# A nanobody against an FMN-binding domain-containing protein from Eubacteriales

Target sequence: MSVCLLVALTACGGTSQSKLQDGTYEGQSTPDSRGGYGIVKIEVKDGKIESAEFLQYNADGSLKDESYGKDSGEENYKKAQAALEASKQYAEKLVETQDVEKVDSITGATSSWKAFQEAAKDALAKAKGGK

Starting nanobody (VHH): QVQLQESGGGLVQPGGSLRLSCAASGFTLSSYNMNWVRQAPGEGREWVSSIWGGGGSTYYADSVKGRFTIARDNVKNTLYLLMDSLKSDDTAVYYCARTDISILKRRTPKTSWGQGTQVTVSS

Predicted structure:
């Protein structure tokens, strides 16, 4: 049930809008070509996204961290780390905009953007009463 | 007590087929993301395929698409990897793995691994 929105039109049908339920939720992206994936964790308070975190993992479940890309040569390592750092902005923008559709792709982090979009939407669906 | 037991590996000629099985106990297999991961001698682990909990969406590494099929049998609580058109590059120990993606109380997903089954593709 998402909304509701037209609730003013049918005041009786009510306020059955997709409203975020307070709590902590997490969603997962589909895997990339190497089986890596992202998880978005959100905290909802008073119907709004209070905080969000986007974490990216290798297929084995280990976090993509300072070692990510290290065995791919110096240039690829720098690019991997820059992309990882830039992708942290996606969670920040989600909190700022309160709307995943307003979080735009960042040059150099487009693959991470796709993973973020999928994981964030999964988490938000759960916050709206989905399982 | 999550337990995963692989079987079905063996020696096969190039172009041949094998079916790997992973008997799962201690949990309902269809409720979790399940994976096949392989490791060739002297190399790191390489993700092969996943089937997601619930609806059963499947995903494959590019190196195996069109040749391998992941499947599950919810009655037998068993995960399968059907391997066709096998090549020497497919030689590896194949592991079944369950990933619990929840990070609400930890920073990384928890992965439970089986013991592995050897697949050798050689003429």
């Amino acid at each position: 049930m998402s909304v509701c929105l037209l609730v003013a039109l049918t005041a009786c049908g009510g306020t059955s809008q997709s409203k975020l339920q307070d709590g902590t939720y997490e969603g997962q992206s589909t895997p990339d070509s190497r089986g890596g994936y992202g998880i978005v964790k959100i905290e909802v308070k008073d119907g709004k996204i209070e905080s969000a975190e986007f974490l990216q993992y290798n297929a084995d479940g280990s976090l993509k961290d300072e070692s990510y890309g290290k065995d791919s040569g110096e240039e690829n390592y720098k690019k991997a780390q820059a992309a990882l750092e830039a992708s942290k902005q996606y969670a920040e923008k989600l909190v700022e905009t309160q709307d995943v559709e307003k979080v735009d792709s960042i040059t150099g982090a487009t693959s991470s953007w796709k993973a973020f979009q999928e994981a964030a939407k999964d988490a938000l669906a759960k916050a709206k009463g989905g399982k | 007590q999550v337990q995963l037991q692989e079987s079905g590996g063996g020696l096969v000629q190039p172009g041949g087929s094998l079916r790997l099985s992973c008997a799962a106990s201690g949990f309902t297999l269809s409720s979790y993301n399940m994976n096949w991961v392989r490791q060739a001698p002297g190399e790191g682990r390489e993700w092969v395929s996943s089937i997601w909990g619930g609806g059963g969406s499947t995903y494959y590494a590019d190196s195996v698409k069109g040749r391998f099929t992941i499947a599950r049998d919810n009655v037998k609580n068993t995960l399968y990897l059907l391997m066709d058109s096998l090549k020497s590059d497919d030689t590896a120990v194949y592991y079944c793995a369950r990933t619990d993606i929840s990070i609400l109380k930890r920073r990384t997903p928890k992965t439970s691994w089986g013991q592995g089954t050897q697949v050798t593709v050689s003429s």

The site combines a face of the target's β-strands with the loops at residues 29–35 and around 59–61. Numbering is sequential along each chain, with no antibody scheme applied.

The binder's CDR3 lies across the strands, where its Ser102 hydrogen-bonds to target Glu26 and its Arg107 forms a salt bridge with target Glu53. From CDR1, Asn33 hydrogen-bonds to target Gln28, while CDR2 and framework Trp47 meet the loop around target Pro31. Every structure and effect on binding described here is computed rather than measured.

## CDR3 and CDR2 at the target's loops

Round 1 is p.Pro109Arg, replacing a CDR3 proline that rests against target Tyr37, Tyr57 and Gly61. The variant comes out far behind the starting design in the prediction. It yields no reliable model of the complex, so we can only suppose that a long, charged chain is a poor substitute for a compact ring against the tyrosines.

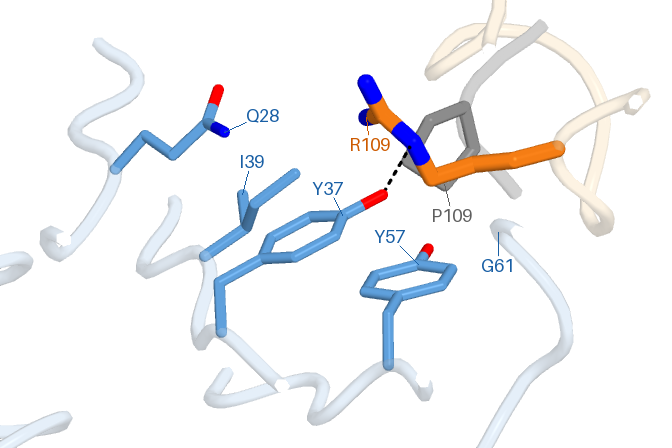
The p.Pro109Arg swap near target Tyr37, Tyr57 and Gly61, with the old side chain gray, the new one orange and target residues blue. The close-ups each come from a single predicted structure, whose polar contacts are dashed; the text counts only contacts that most of the models share.

In round 2, p.Tyr59Val removes a CDR2 ring that lies against target Thr30 and Pro31. The prediction puts this far behind the start, and the binding pose is uncertain. Aromatic rings stack well on proline, and valine may be too short to supply that contact.

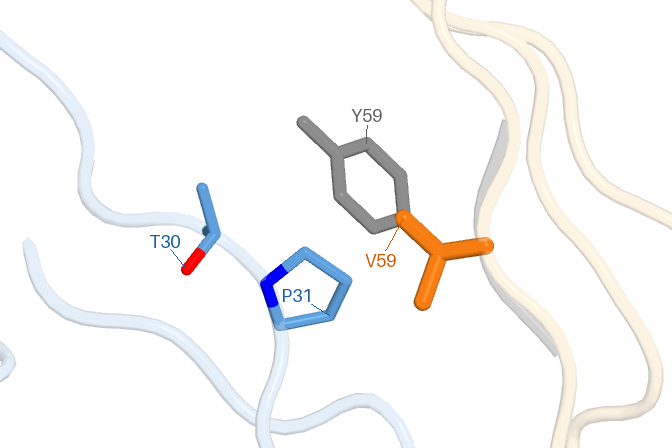
The p.Tyr59Val variant laid onto the earlier pose, beside target Thr30 and Pro31.

Round 3 brings p.Thr111Val to CDR3, where the threonine only grazes target Asp60. This comes out ahead in the prediction and becomes the best design so far, so subsequent swaps are made with Val111 in place. The valine merely brushes target Asp60 and Gly61, which does little to explain the gain.

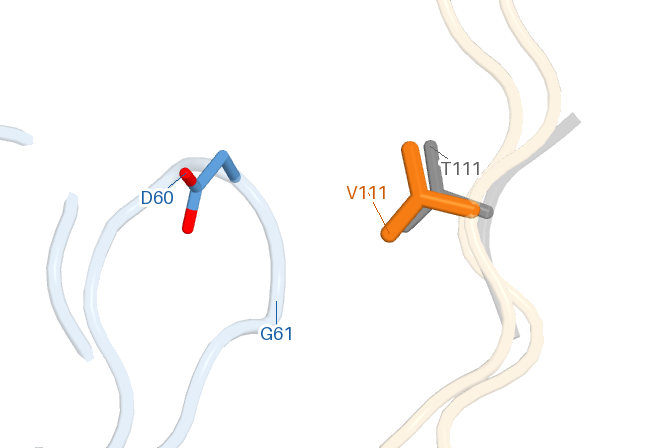
The p.Thr111Val swap beside target Asp60 and Gly61.

## CDR3 across the strands

Binder Ile103 leans on target Ile39 and hydrogen-bonds through its backbone to target Glu26. Shortening it in round 4, p.Ile103Ala, leaves the variant far behind the best design so far in the prediction. Alanine holds no stable contact. Binder Ile101 now reaches Ile39, but binder Ser102 loses its bond to Glu26, and Thr108 and Pro109 release target Tyr57 and Tyr37, respectively. The isoleucine probably helps seat the whole loop.

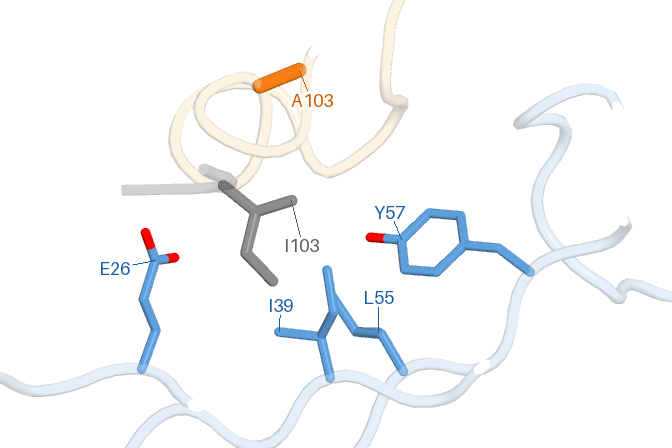
The p.Ile103Ala swap among target Glu26, Ile39, Leu55 and Tyr57.

Round 5, p.Pro109Tyr, changes the binder proline that now sits on target Tyr37 and Tyr57. In the prediction it comes out far behind. The new ring touches both tyrosines and target Gly61, yet binder Asn33 loses its hydrogen bond to target Gln28. Accommodating the bulk may shift the nanobody on the site.

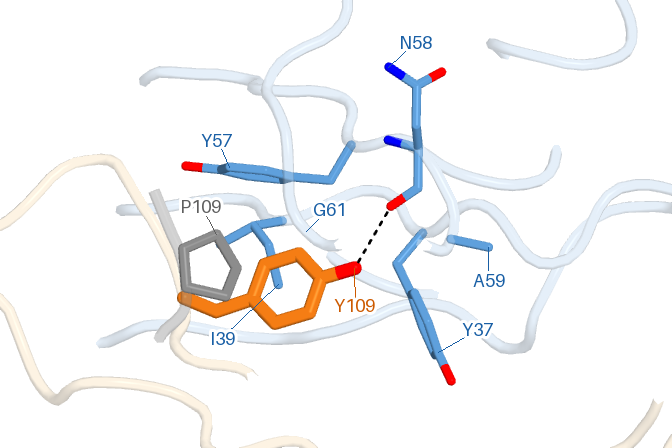
The p.Pro109Tyr swap with target Tyr37, Tyr57 and Gly61 and their neighbours.

Round 6 puts p.Pro109Val against the same two tyrosines, and the predicted result is far behind the best design so far. Valine contacts target Tyr57 and Gly61 but misses Tyr37. Binder Ser102 and Ile103 lose their bonds to target Glu26, binder Ile101 and Leu104 replace Ile103 on target Ile39, and Val111 settles against target Asp60. This reshuffling suggests that a similarly sized hydrophobic residue cannot hold the loop as proline does.

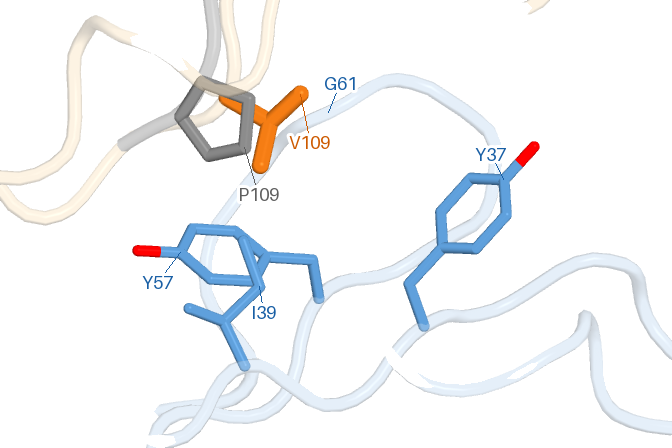
The p.Pro109Val swap facing target Tyr37, Ile39, Tyr57 and Gly61.

In round 7 the swap is p.Leu104His, at a binder leucine lying over target Thr24 and Glu26. It falls far behind in the prediction. His104 makes backbone hydrogen bonds with target Glu26 and Lys41, and binder Ile101 reaches target Ile39, but the leucine's packing and the Ser102 bond disappear. The polar contacts apparently do not make up the difference.

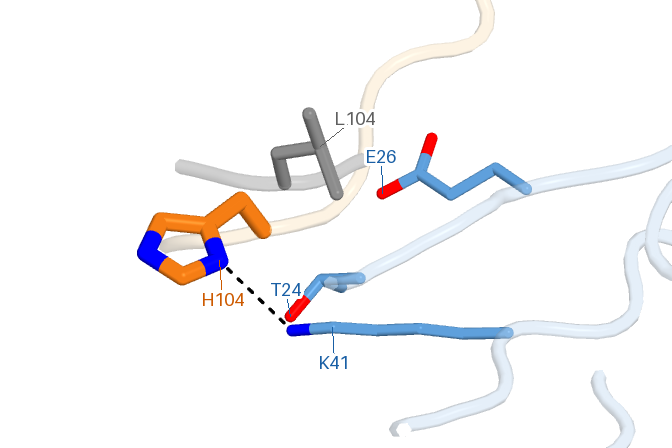
The p.Leu104His swap near target Thr24, Glu26 and Lys41.

Round 8, p.Leu104Ala, trims the same side chain over target Thr24 and Glu26 to a methyl group. Here too the prediction places the variant far behind. Alanine only skims target Glu26 and Lys41, while binder Ser102 and Thr108 lose their holds on target Glu26 and Tyr57. The position seems to need bulk.

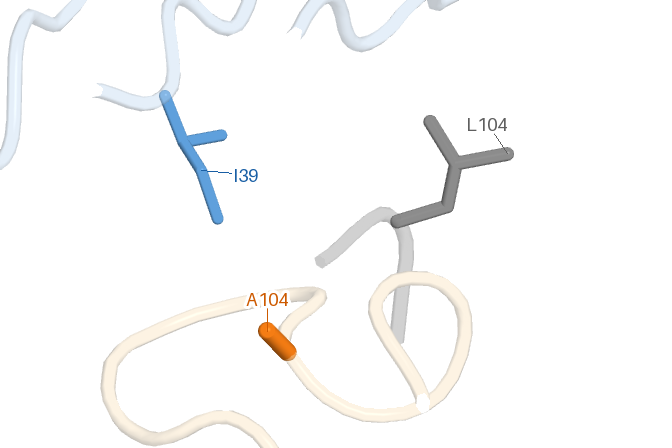
The p.Leu104Ala swap with target Ile39, the old binder laid onto the new pose.

With p.Ile103His, round 9 returns to the binder residue that meets target Ile39 and Glu26. The variant comes out far behind in the prediction. Histidine keeps the backbone bond, adds another hydrogen bond to Glu26, and lies against target Glu26, Ile39 and Tyr57. However, binder Ser102 loses Glu26 and Thr108 loses Tyr57, so the ring may gain its contacts at its neighbours' expense.

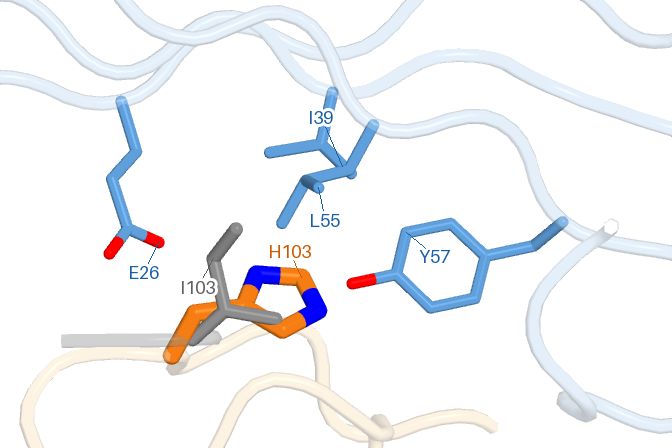
The p.Ile103His swap among target Glu26, Ile39, Leu55 and Tyr57.

Round 10 is p.Leu104Phe, again at the contact with target Thr24 and Glu26. It comes out behind in the prediction, though less severely than histidine or alanine. Phenylalanine covers the same residues and binder Ile103 gains packing against Glu26, but the Ser102 bond is lost. Hydrophobic bulk probably does part of the job, with leucine's shape better suited to preserving that bond.

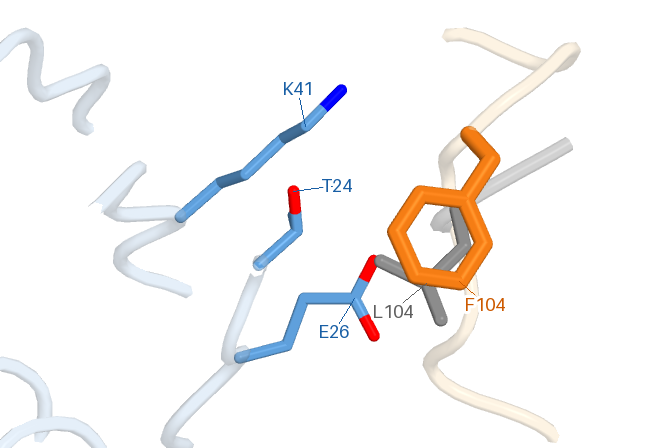
The p.Leu104Phe swap beside target Thr24, Glu26 and Lys41.

Binder Ile101 rests on target Gln28, and round 11 makes it polar with p.Ile101Asn. The prediction has this behind the best design so far. Asparagine hydrogen-bonds to target Gln28 and Tyr37 and packs against both and Ile39, so contacts alone do not explain the result. Stripping water from the amide may cost more than the bonds return.

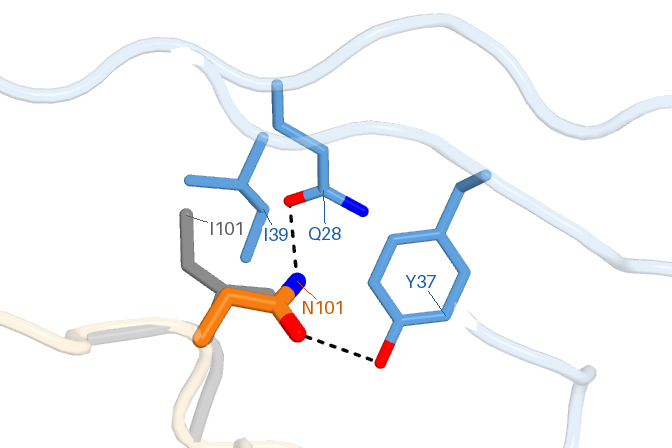
The p.Ile101Asn swap near target Gln28, Tyr37 and Ile39.

In round 12, p.Pro109Gly takes away the binder ring that meets target Tyr37 and Tyr57. This lands far behind in the prediction. Glycine forms a backbone-to-backbone hydrogen bond with target Gly61, but gives up the tyrosine packing and probably makes CDR3 more flexible.

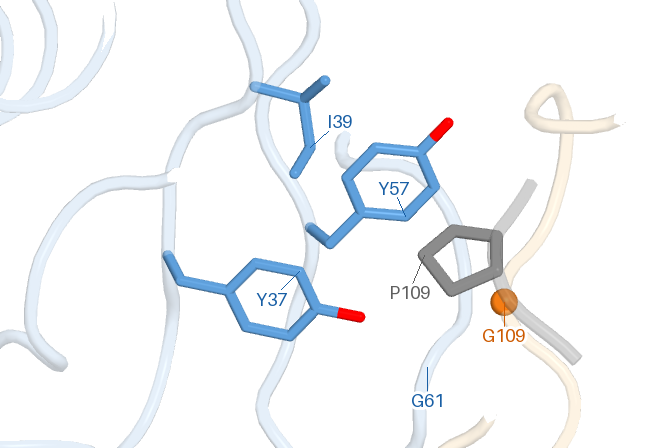
The p.Pro109Gly swap facing target Tyr37, Ile39, Tyr57 and Gly61.

Round 13, p.Pro109Trp, offers those same tyrosines a large indole in place of proline. The variant comes out far behind in the prediction, with no trustworthy pose to inspect. Since small and large replacements alike fare badly, proline's compact shape and constrained backbone are the likely reasons it suits this position.

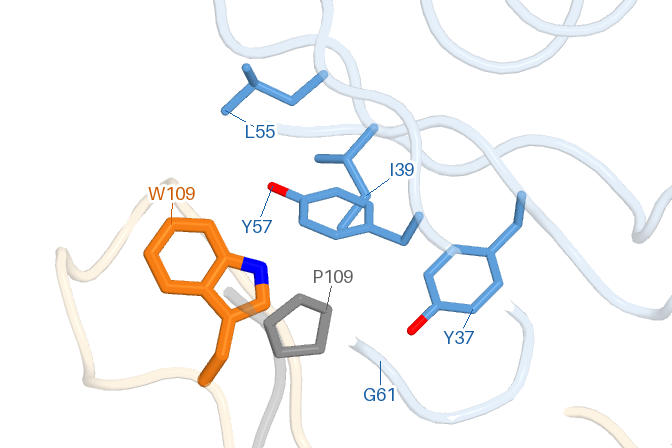
The p.Pro109Trp variant laid onto the earlier pose, near target Tyr37, Leu55 and Tyr57.

## CDR2 beside target Thr30 and Pro31

Round 14 changes the binder ring on target Thr30 and Pro31 through p.Tyr59His. In the prediction it comes out behind. Histidine retains both contacts, which leaves the loss unexplained. Taken with valine's larger setback, the result suggests that a ring helps here and that tyrosine's broader one fits better.

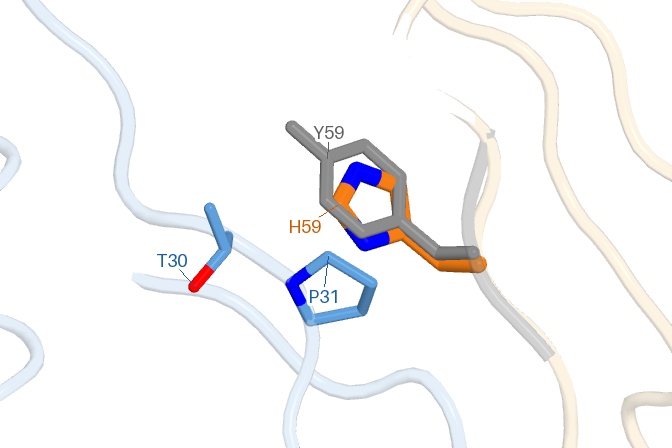
The p.Tyr59His swap against target Thr30 and Pro31.

Round 15 is p.Trp52Phe, at a CDR2 tryptophan that touches target Gln28 and Thr30 in the best design so far. The swap comes out ahead in the prediction and is kept. Phenylalanine holds both contacts and adds target Pro31, perhaps because the smaller ring settles more easily against the loop.

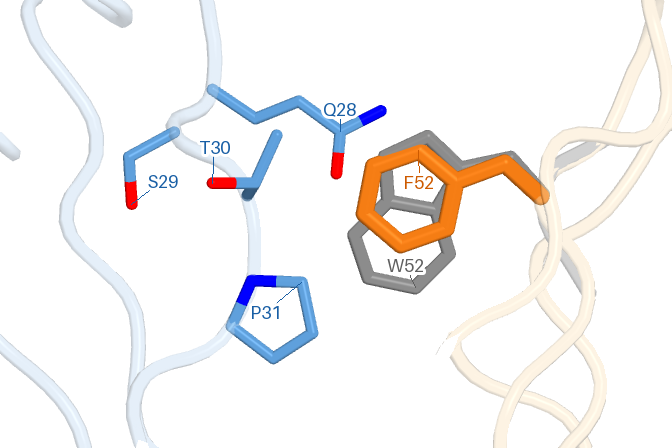
The p.Trp52Phe swap alongside target Gln28, Ser29, Thr30 and Pro31.

## The whole interface

The best design overall combines p.Thr111Val and p.Trp52Phe. It comes out far ahead of the start in the prediction, with a confidently modelled interface.

Final nanobody: QVQLQESGGGLVQPGGSLRLSCAASGFTLSSYNMNWVRQAPGEGREWVSSIFGGGGSTYYADSVKGRFTIARDNVKNTLYLLMDSLKSDDTAVYYCARTDISILKRRTPKVSWGQGTQVTVSS

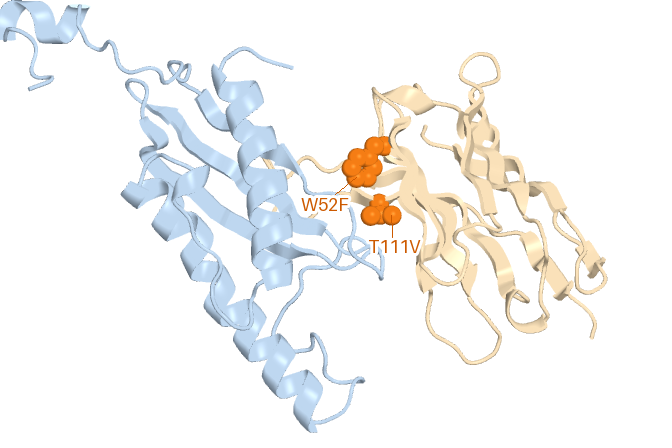
The final complex, with the target pale blue, the binder pale orange and the side chains that differ from the start as orange spheres.

On the target's strands, the predictions favor a CDR3 with closely fitted nonpolar side chains: Ile101 on target Gln28, Ile103 on Ile39, Leu104 over Thr24 and Glu26, and Pro109 against Tyr37 and Tyr57. At the target's Thr30 and Pro31 they favor aromatic rings, phenylalanine at binder position 52 and tyrosine at 59. Valine is preferred to threonine at the peripheral binder position 111.

The modelled interface also includes polar links from binder Asn33, Ser102 and Arg107 to target Gln28, Glu26 and Glu53, respectively. Binder Trp47 covers the loop around target Pro31, Thr108 meets target Tyr57, and Trp113 meets target Asp60. None of these binder positions is varied, so their importance is untested.

The predictions argue against replacing binder Pro109, shortening Tyr59, Ile103 or Leu104, or trading CDR3's nonpolar packing for extra hydrogen bonds. Every variant seen to lose the bond from binder Ser102 to target Glu26 comes out behind, so they also favor side chains that leave that bond undisturbed.